Shaping a minibinder against a pentapeptide repeat protein

The starting design was a 63-residue minibinder that laid one strand alongside a strand of its target, a pentapeptide repeat-containing protein from Bacillaceae, and rested a helix on the adjoining hydrophobic surface.

Target: MSGKIKIEQPKIPQDLTQANFQEIYYQDEPYLESCIITNCTIDREKMDKIVLSQVVFKNVTFSDVSFRNIELTDVIFDHCDLTNADFMGGSIHRVEFKESKLLGINLSDASLGNVFFENCNLNLSAFGYSSLKQVRFDHCSLEKC

Starting design: MEENNIVFNVPEIEHLSEELLEELYSVLDKVTKKIDIVEVIESIKGKSEEEVKEKIKELEKLI

The two are predicted to dock like this:
């Protein structure tokens, strides 16, 4: 195996509270923290600069979402569908994408630090002009056709 | 020994020698913000080591 890399894993507490995504509207600046969101569809949400900290998404579909300038710190996407999700300009730190469909995801103009893509479909994805530091892609599909 | 910023464990590069892969990662570390790094890795699929060396030379011009 070529290439040597250290990736800091998401720092997520063991006892996350079950939540729904709509809780992001509870505060003046949209954020969610220390929660797990499961088995749902997040549909047609368009928000600039949402903040997610210590959040796990499991078996979640993000349909027609635009979260430009999203701030992710200590987040896991596990068995999620982020097809064509727009994360342009995102700040993504200590994040795992596991067993997830990232077809056509827009991660251009983004800053990624300590990010692990494992068993993901990244076909047609966009990473143009992005800063990547300590990023690993394991067993991912990267086709452009 | 410096760590790479980006590592791929994907079929597109499995045919490359360890030595050539180290060269590729070294140049990619220097140009990540100037290109689409995933697009570059996909473009290497099926290319000979000689063709990959030519790609590395092209990327080096961006440093």
């Amino acid at each position: 195996m070529s290439g040597k890399i250290k990736i800091e894993q998401p720092k997520i507490p063991q006892d996350l509270t079950q939540a729904n995504f709509q809780e992001i509207y509870y505060q003046d600046e949209p954020y969610l923290e220390s929660c797990i969101i499961t088995n749902c569809t997040i549909d047609r949400e368009k928000m600039d600069k949402i903040v997610l900290s210590q959040v796990v998404f499991k078996n979640v579909t993000f349909s027609d979402v635009s979260f430009r300038n999203i701030e992710l710190t200590d987040v896991i996407f596990d068995h999620c569908d982020l097809t064509n999700a727009d994360f342009m300009g995102g700040s993504i730190h200590r994040v795992e994408f596991k067993e997830s469909k990232l077809l056509g995801i827009n991660l251009s103009d983004a800053s990624l630090g300590n990010v692990f893509f494992e068993n993901c479909n990244l076909n047609l994805s966009a990473f143009g002009y992005s800063s990547l530091k300590q990023v690993r892609f394991d067993h991912c599909s990267l086709e452009k056709c | 020994m410096e760590e790479n910023n980006i590592v791929f464990n994907v079929p597109e590069i499995e045919h490359l020698s360890e030595e050539l892969l180290e060269e590729l990662y070294s140049v990619l570390d220097k140009v990540t913000k100037k290109i689409d790094i995933v697009e570059v890795i996909e473009s290497i699929k099926g290319k000979s080591e000689e063709e990959v060396k030519e790609k590395i030379k092209e990327l080096e011009k961006l440093i």

All structures and binding outcomes described here came from computation, and none was measured in an experiment.

Binder residues Asn5, Val7 and Asn9 formed backbone hydrogen bonds along the target stretch from Gln134 to His139. Between them, binder Ile6 lay against target Leu132, and binder Phe8 against target Phe137 and Leu142. The binder's second helix brought Val38, Ile41 and Glu42 around that same Leu142, while its first helix reached Ser2 and Gly3 in the target's N-terminal loop. This design served as the first lead, and each mutant was built on and compared with the current lead.

1. With p.Leu21Phe + p.Glu42Leu, predicted binding was far weaker. Binder Leu21 had touched target Ser2, and binder Glu42 had lain along target Leu142, Glu143 and Lys144. The mutant could not be placed reliably on the target, so its contacts were unknown. A bulky ring in the first helix or a lost charge in the second could have been responsible.

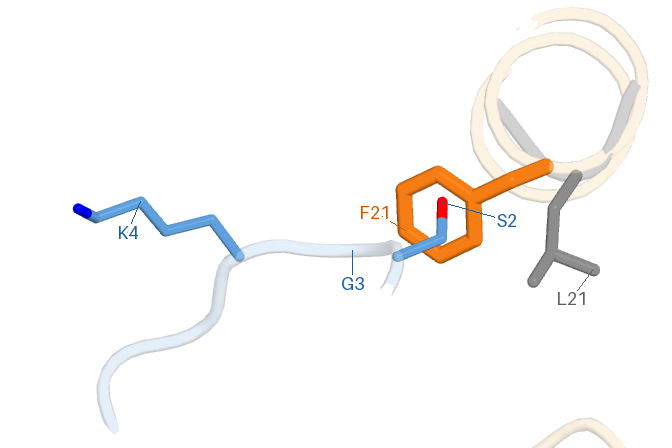
The p.Leu21Phe edit overlaid on the earlier design's pose near target Ser2, Gly3 and Lys4, with the old side chain gray, the new one orange and target residues blue. These views use one predicted model apiece and draw its polar contacts as dashes; the description keeps to bonds found in a majority of the models.

2. The mutant p.Glu3Lys + p.Asn5Asp ranked about level with the current lead and was not kept. Binder Glu3 had rested against target Lys6, whereas the new lysine only grazed target Lys4, Lys6 and Gln134. Binder Asp5 preserved the backbone bonds to target Gln134 and Val135 and added a hydrogen bond to Gln134. The intact strand pairing may explain why so little changed.

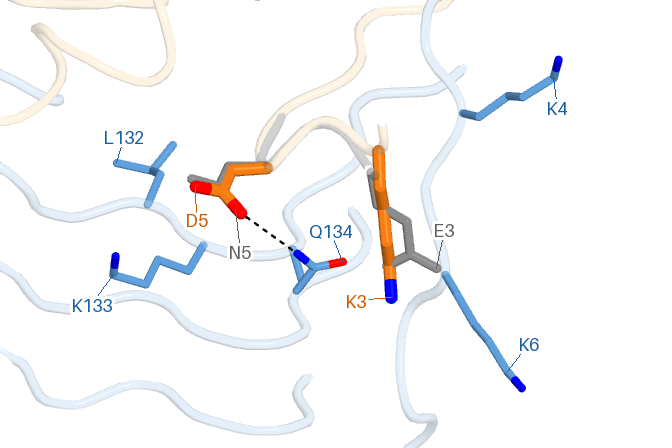
The p.Glu3Lys + p.Asn5Asp edits beside target Lys4, Lys6, Lys133 and Gln134.

3. Computed binding went up with p.Thr32Ser + p.Ile35Ala, which became the current lead. Binder position 32 skimmed target Ser130, Ser131 and Leu132 both before and after. Binder Ile35 had shared a backbone hydrogen bond with target Tyr129, but Ala35 made no lasting contact, and nearby binder Ile37 now settled against target Leu132. Smaller loop side chains may have let the second helix seat better, though neither edit was tested alone.

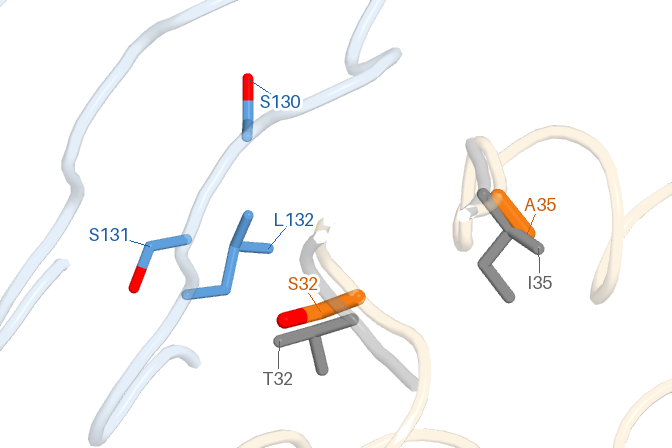
The p.Thr32Ser + p.Ile35Ala edits near target Ser130, Ser131 and Leu132.

4. The pair p.Asn5Thr + p.Glu18Gln ranked lower. Binder Thr5 kept the backbone bonds to target Gln134 and Val135 but lost the asparagine's contact with target Lys133. Binder Gln18 sat more fully against target Ser2 than the glutamate had, yet binder Leu21 and Tyr25 let go of that serine, and binder Asn4 lost its backbone bond to target Lys4. A looser hold on the target's N-terminal loop plausibly contributed.

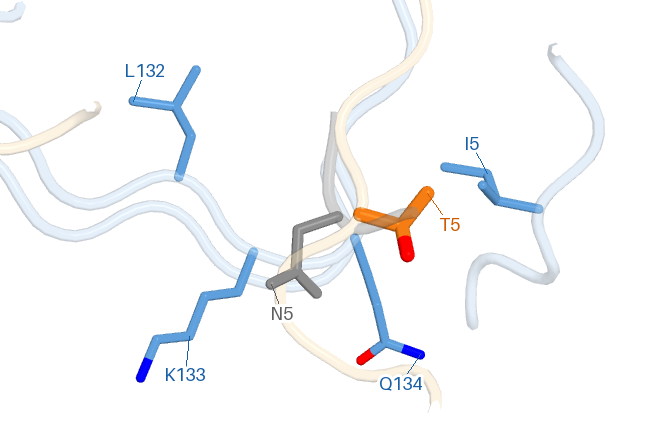
The p.Asn5Thr edit with target Ile5, Leu132, Lys133 and Gln134.

5. For p.Ile37Tyr + p.Val38Phe, computed binding went down sharply. In the current lead, binder Ile37 met target Leu132 and Phe137, and binder Val38 nestled among target Phe127, Phe137 and Leu142. No trustworthy arrangement emerged for the mutant. Two aromatic rings were probably more than this closely fitted helix face could hold, although either alone might have done the damage.

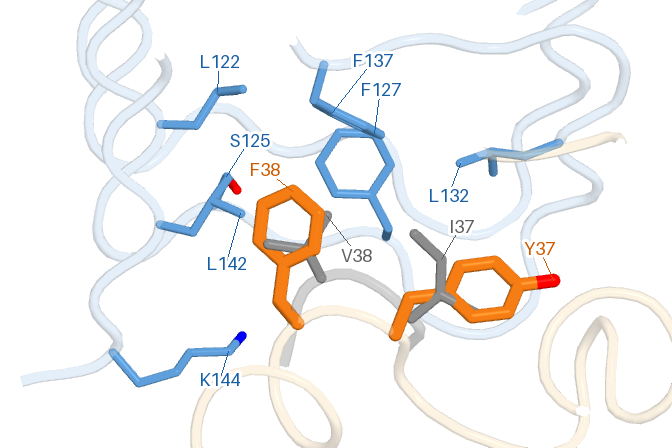
The p.Ile37Tyr + p.Val38Phe edits among target Phe127, Leu132, Phe137 and Leu142.

6. The single edit p.Val7Glu made predicted binding weaker. Binder Val7 had leaned on target Gly3 and Ile5. The glutamate kept the strand pairing and the Ile5 contact, hydrogen-bonded to the Ile5 backbone and formed a salt bridge with target Arg136. However, the Gly3 contact vanished, as did binder Asn4's backbone bond to target Lys4 and the contacts of binder Leu21 and Tyr25 with target Ser2. The new polar links apparently did not repay the disturbance to that loop.

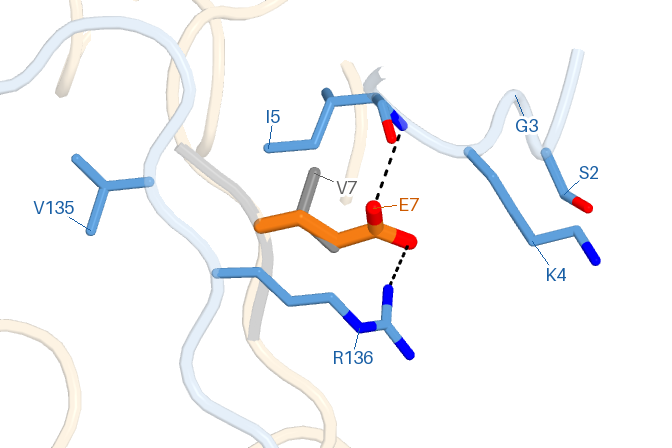
The p.Val7Glu edit alongside target Gly3, Ile5, Val135 and Arg136.

7. The mutant carrying p.Ile6Phe + p.Asp36Thr ranked far lower. Binder Ile6 had sat firmly on target Leu132, while the phenylalanine merely brushed target Ile5, Leu132 and Val135. Binder Asp36 had hydrogen-bonded to the backbone of target Phe127 and Gly128, but threonine kept only a contact with Phe127. The second helix gained contacts with target Cys145, while others with target Ser2, Gly3 and Ser131 were lost. An ill-fitting ring, the missing hydrogen bonds or both could account for the drop.

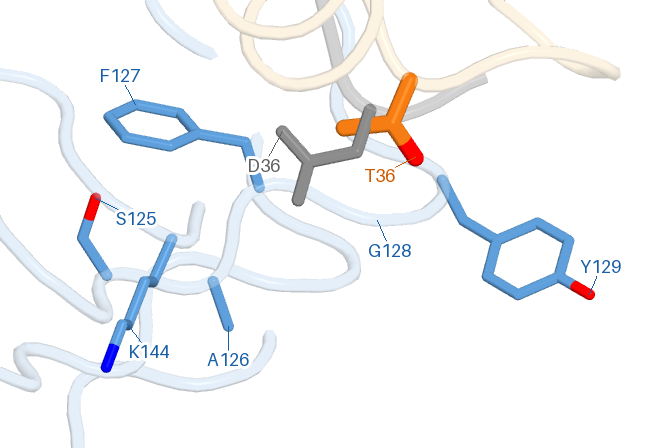
The p.Asp36Thr edit next to target Phe127, Gly128 and Tyr129.

8. Predicted binding was essentially unchanged by p.Asn5Asp + p.Glu18Tyr, so the current lead stayed. Binder Asp5 retained the backbone pairing and added a salt bridge to target Lys133. Binder Glu18 had only lightly touched target Met1 and Ser2, and the tyrosine found no stable partner. Either both edits mattered little or their effects cancelled.

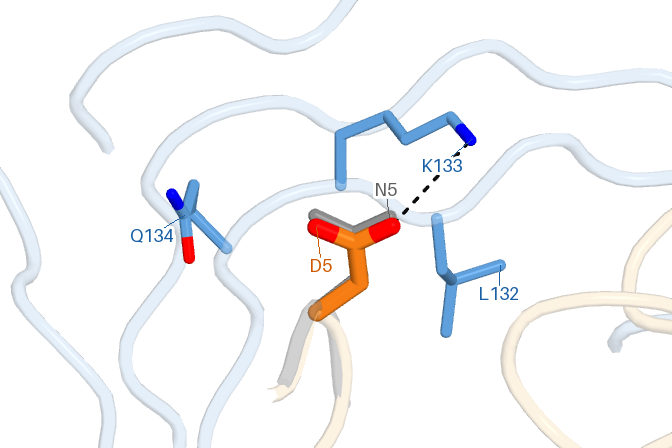
The p.Asn5Asp edit beside target Leu132, Lys133 and Gln134.

9. Combining p.Glu18Gln + p.Lys45Leu sent computed binding far down. Binder position 18 stayed at the fringe of target Met1 and Ser2, and binder position 45 traded a faint contact with target Glu143 for one with Leu142. Binder Phe8 and Val10 both came away from target Leu142, although binder Ile41 reached target Phe137. Removing a positive charge near Glu143 may have shifted the fit, but the edited residues' slight contacts did not explain so large a loss.

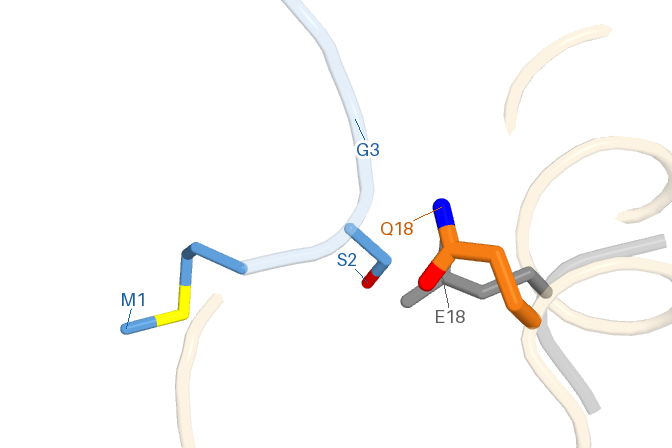
The p.Glu18Gln edit near target Met1, Ser2 and Gly3.

10. With p.Glu3Arg + p.Val38Ile, the ranking hardly moved, and neither edit was carried forward. Binder Arg3 turned glancing contacts with target Lys4 and Lys6 into fuller ones. Binder Ile38 kept the valine's hydrophobic partners and also reached target Lys144, while binder Tyr25 lost touch with target Ser2. The site seemed to accept an extra carbon at position 38, with no net reward for the added contacts.

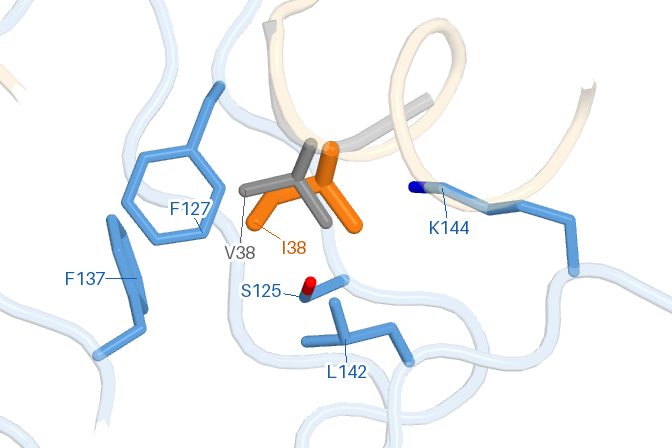
The p.Val38Ile edit among target Phe127, Phe137, Leu142 and Lys144.

11. On its own, p.Val38Leu left computed binding about where it was and was not adopted. Like valine, binder Leu38 lay against target Phe127, Phe137 and Leu142, and it extended to target Leu122 as well. This suggested that valine already covered the useful part of the patch and that a somewhat longer aliphatic side chain could serve equally well.

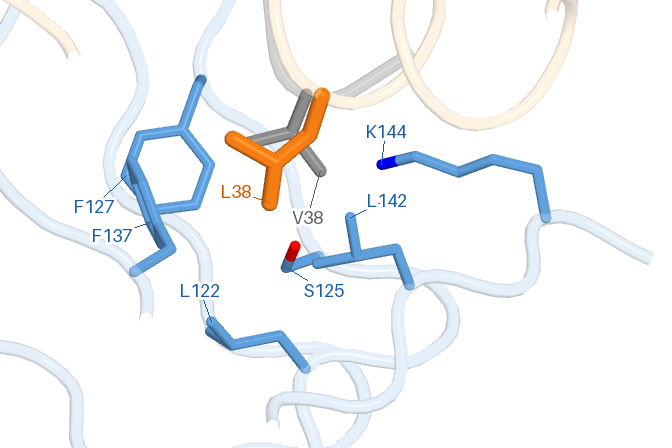
The p.Val38Leu edit with target Leu122, Phe127, Phe137 and Leu142.

12. After p.Ile6Gly, predicted binding was much weaker. Binder Ile6 had covered target Leu132, and without its side chain the model found no dependable placement for the binder. Glycine offers almost no hydrophobic surface and makes a backbone more flexible, so the edit likely both removed an anchor and loosened the pairing strand.

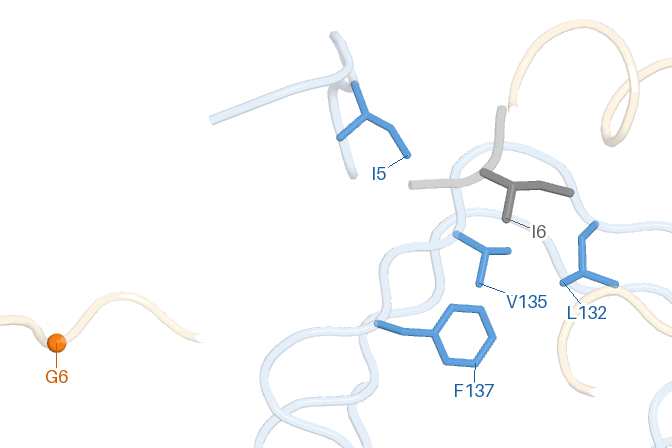
The p.Ile6Gly edit overlaid on the earlier design's pose, with target Ile5, Leu132, Val135 and Phe137.

13. The mutant p.Asn5Asp + p.Glu42Ser ranked higher and became the current lead. Binder Asp5 again added a salt bridge to target Lys133. Where binder Glu42 had stretched along target Leu142, Glu143 and Lys144, Ser42 touched Leu142 and hydrogen-bonded to its backbone. Binder Glu18 also gained a hydrogen bond to target Ser2. A short, neutral donor may suit a spot beside the acidic Glu143, and Asp5 had brought no gain in earlier pairings, but without a test of serine alone the credit belonged to the pair.

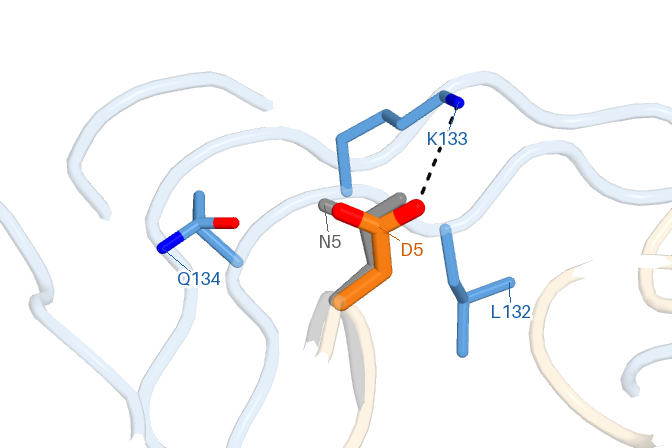
The p.Asn5Asp edit next to target Leu132, Lys133 and Gln134.

14. Computed binding fell steeply with p.Ile6Leu. Binder Leu6 still met target Leu132, and binder Val7 picked up contacts with target Lys4 and Arg136. Meanwhile, binder Asn4 lost its backbone bond to target Lys4, and binder Tyr25 left target Ser2. These shifts only partly explained the size of the fall. Taken with the phenylalanine and glycine mutants, the result pointed to a need for isoleucine's shape, whose branch next to the backbone favors strands.

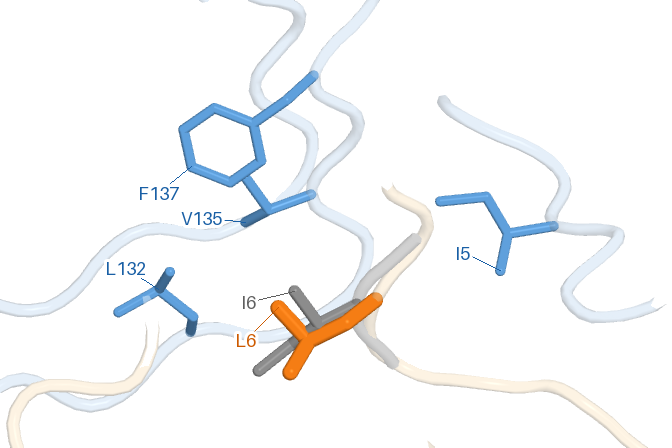
The p.Ile6Leu edit among target Ile5, Leu132, Val135 and Phe137.

15. Predicted binding was stronger with p.Ile37Val, and this mutant took over as the current lead. Binder Ile37 had pressed against target Leu132, whereas valine, one carbon smaller, only just reached it. No new contact accounted for the gain. One possibility was that the trim relieved crowding between the helix and the target, which would also fit the poor showing of the mutant containing Tyr37.

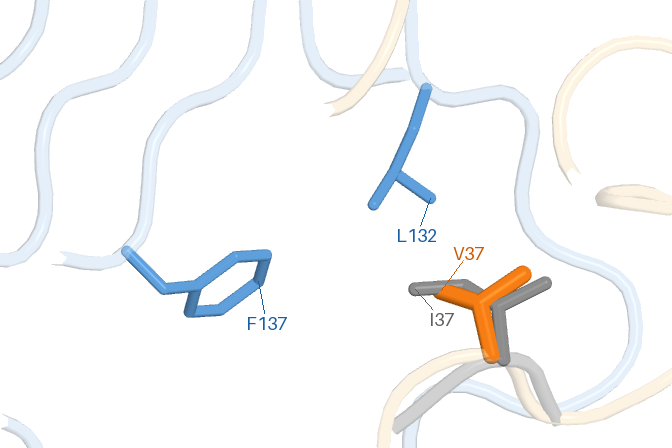
The p.Ile37Val edit beside target Leu132 and Phe137.

16. The combination p.Val7Glu + p.Ser26Ile ranked lower and was dropped. Binder Glu7 kept the strand pairing, lay against target Lys4, Ile5 and Arg136 and bonded to the Ile5 backbone, but gave up valine's contact with target Gly3. Binder position 26 had no persistent target contact in either form. Although the second helix gained links to target Lys144 and Cys145, binder Asn4, Glu18 and Tyr25 lost interactions with target Lys4, Ser2 and Gly3, respectively. The resemblance to mutant 6 suggested that glutamate had again unsettled the target's N-terminal loop.

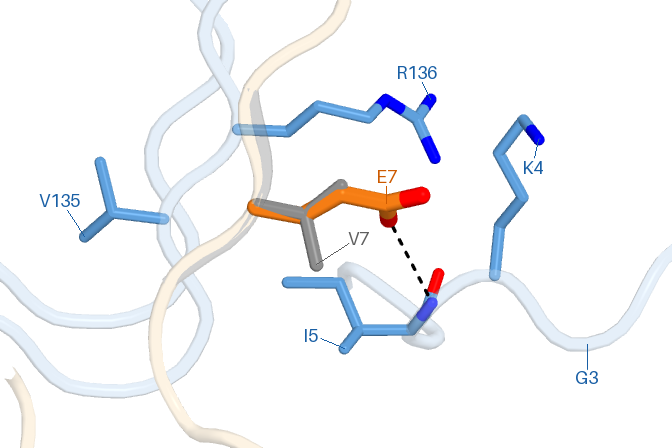
The p.Val7Glu edit with target Gly3, Lys4, Ile5 and Arg136.

The best design overall was mutant 15, which carried p.Asn5Asp + p.Thr32Ser + p.Ile35Ala + p.Ile37Val + p.Glu42Ser. It ranked far higher than the starting design, and its interface was predicted with confidence.

Final design: MEENDIVFNVPEIEHLSEELLEELYSVLDKVSKKADVVEVISSIKGKSEEEVKEKIKELEKLI

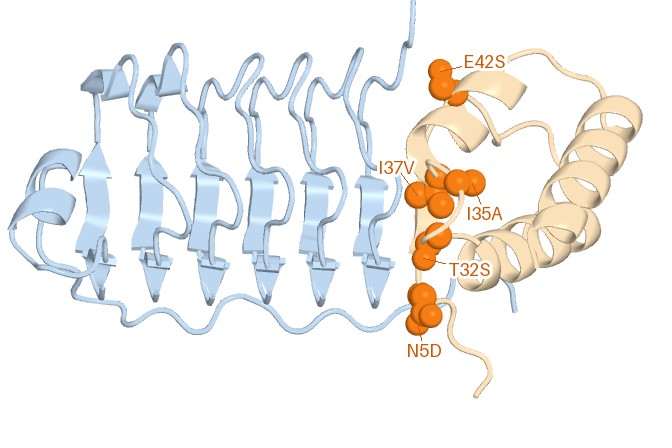
The whole final complex, with the target pale blue, the binder pale orange and the side chains that differ from the start as orange spheres.

Against this target, the predictions favored a binder strand paired with the backbone from target Gln134 to His139. On that strand they favored isoleucine at position 6 against target Leu132 and a small hydrophobic valine at 7 beside the target's N-terminal loop. Binder Phe8, never edited, covered target Phe137 and Leu142, and binder Asp36 supplied hydrogen bonds to the backbone of target Phe127 and Gly128.

Around the binder's second helix, the predictions favored modest side chains: valine at 37, and valine, isoleucine or leucine at 38. Small loop residues at binder positions 32 and 35 helped as a pair, as did binder Asp5 facing target Lys133 together with binder Ser42 bonding to the backbone of target Leu142.

The predictions argued against replacing binder Ile6, even with leucine, against glutamate at 7, and against aromatic rings at 37 and 38 together. Mutants with leucine at 42 or 45, or glutamine at 18, also ranked lower, though each carried a second edit. Extra contacts alone did not reliably raise computed binding, and every gain came in a mutant that shortened a side chain while leaving the central strand residues intact.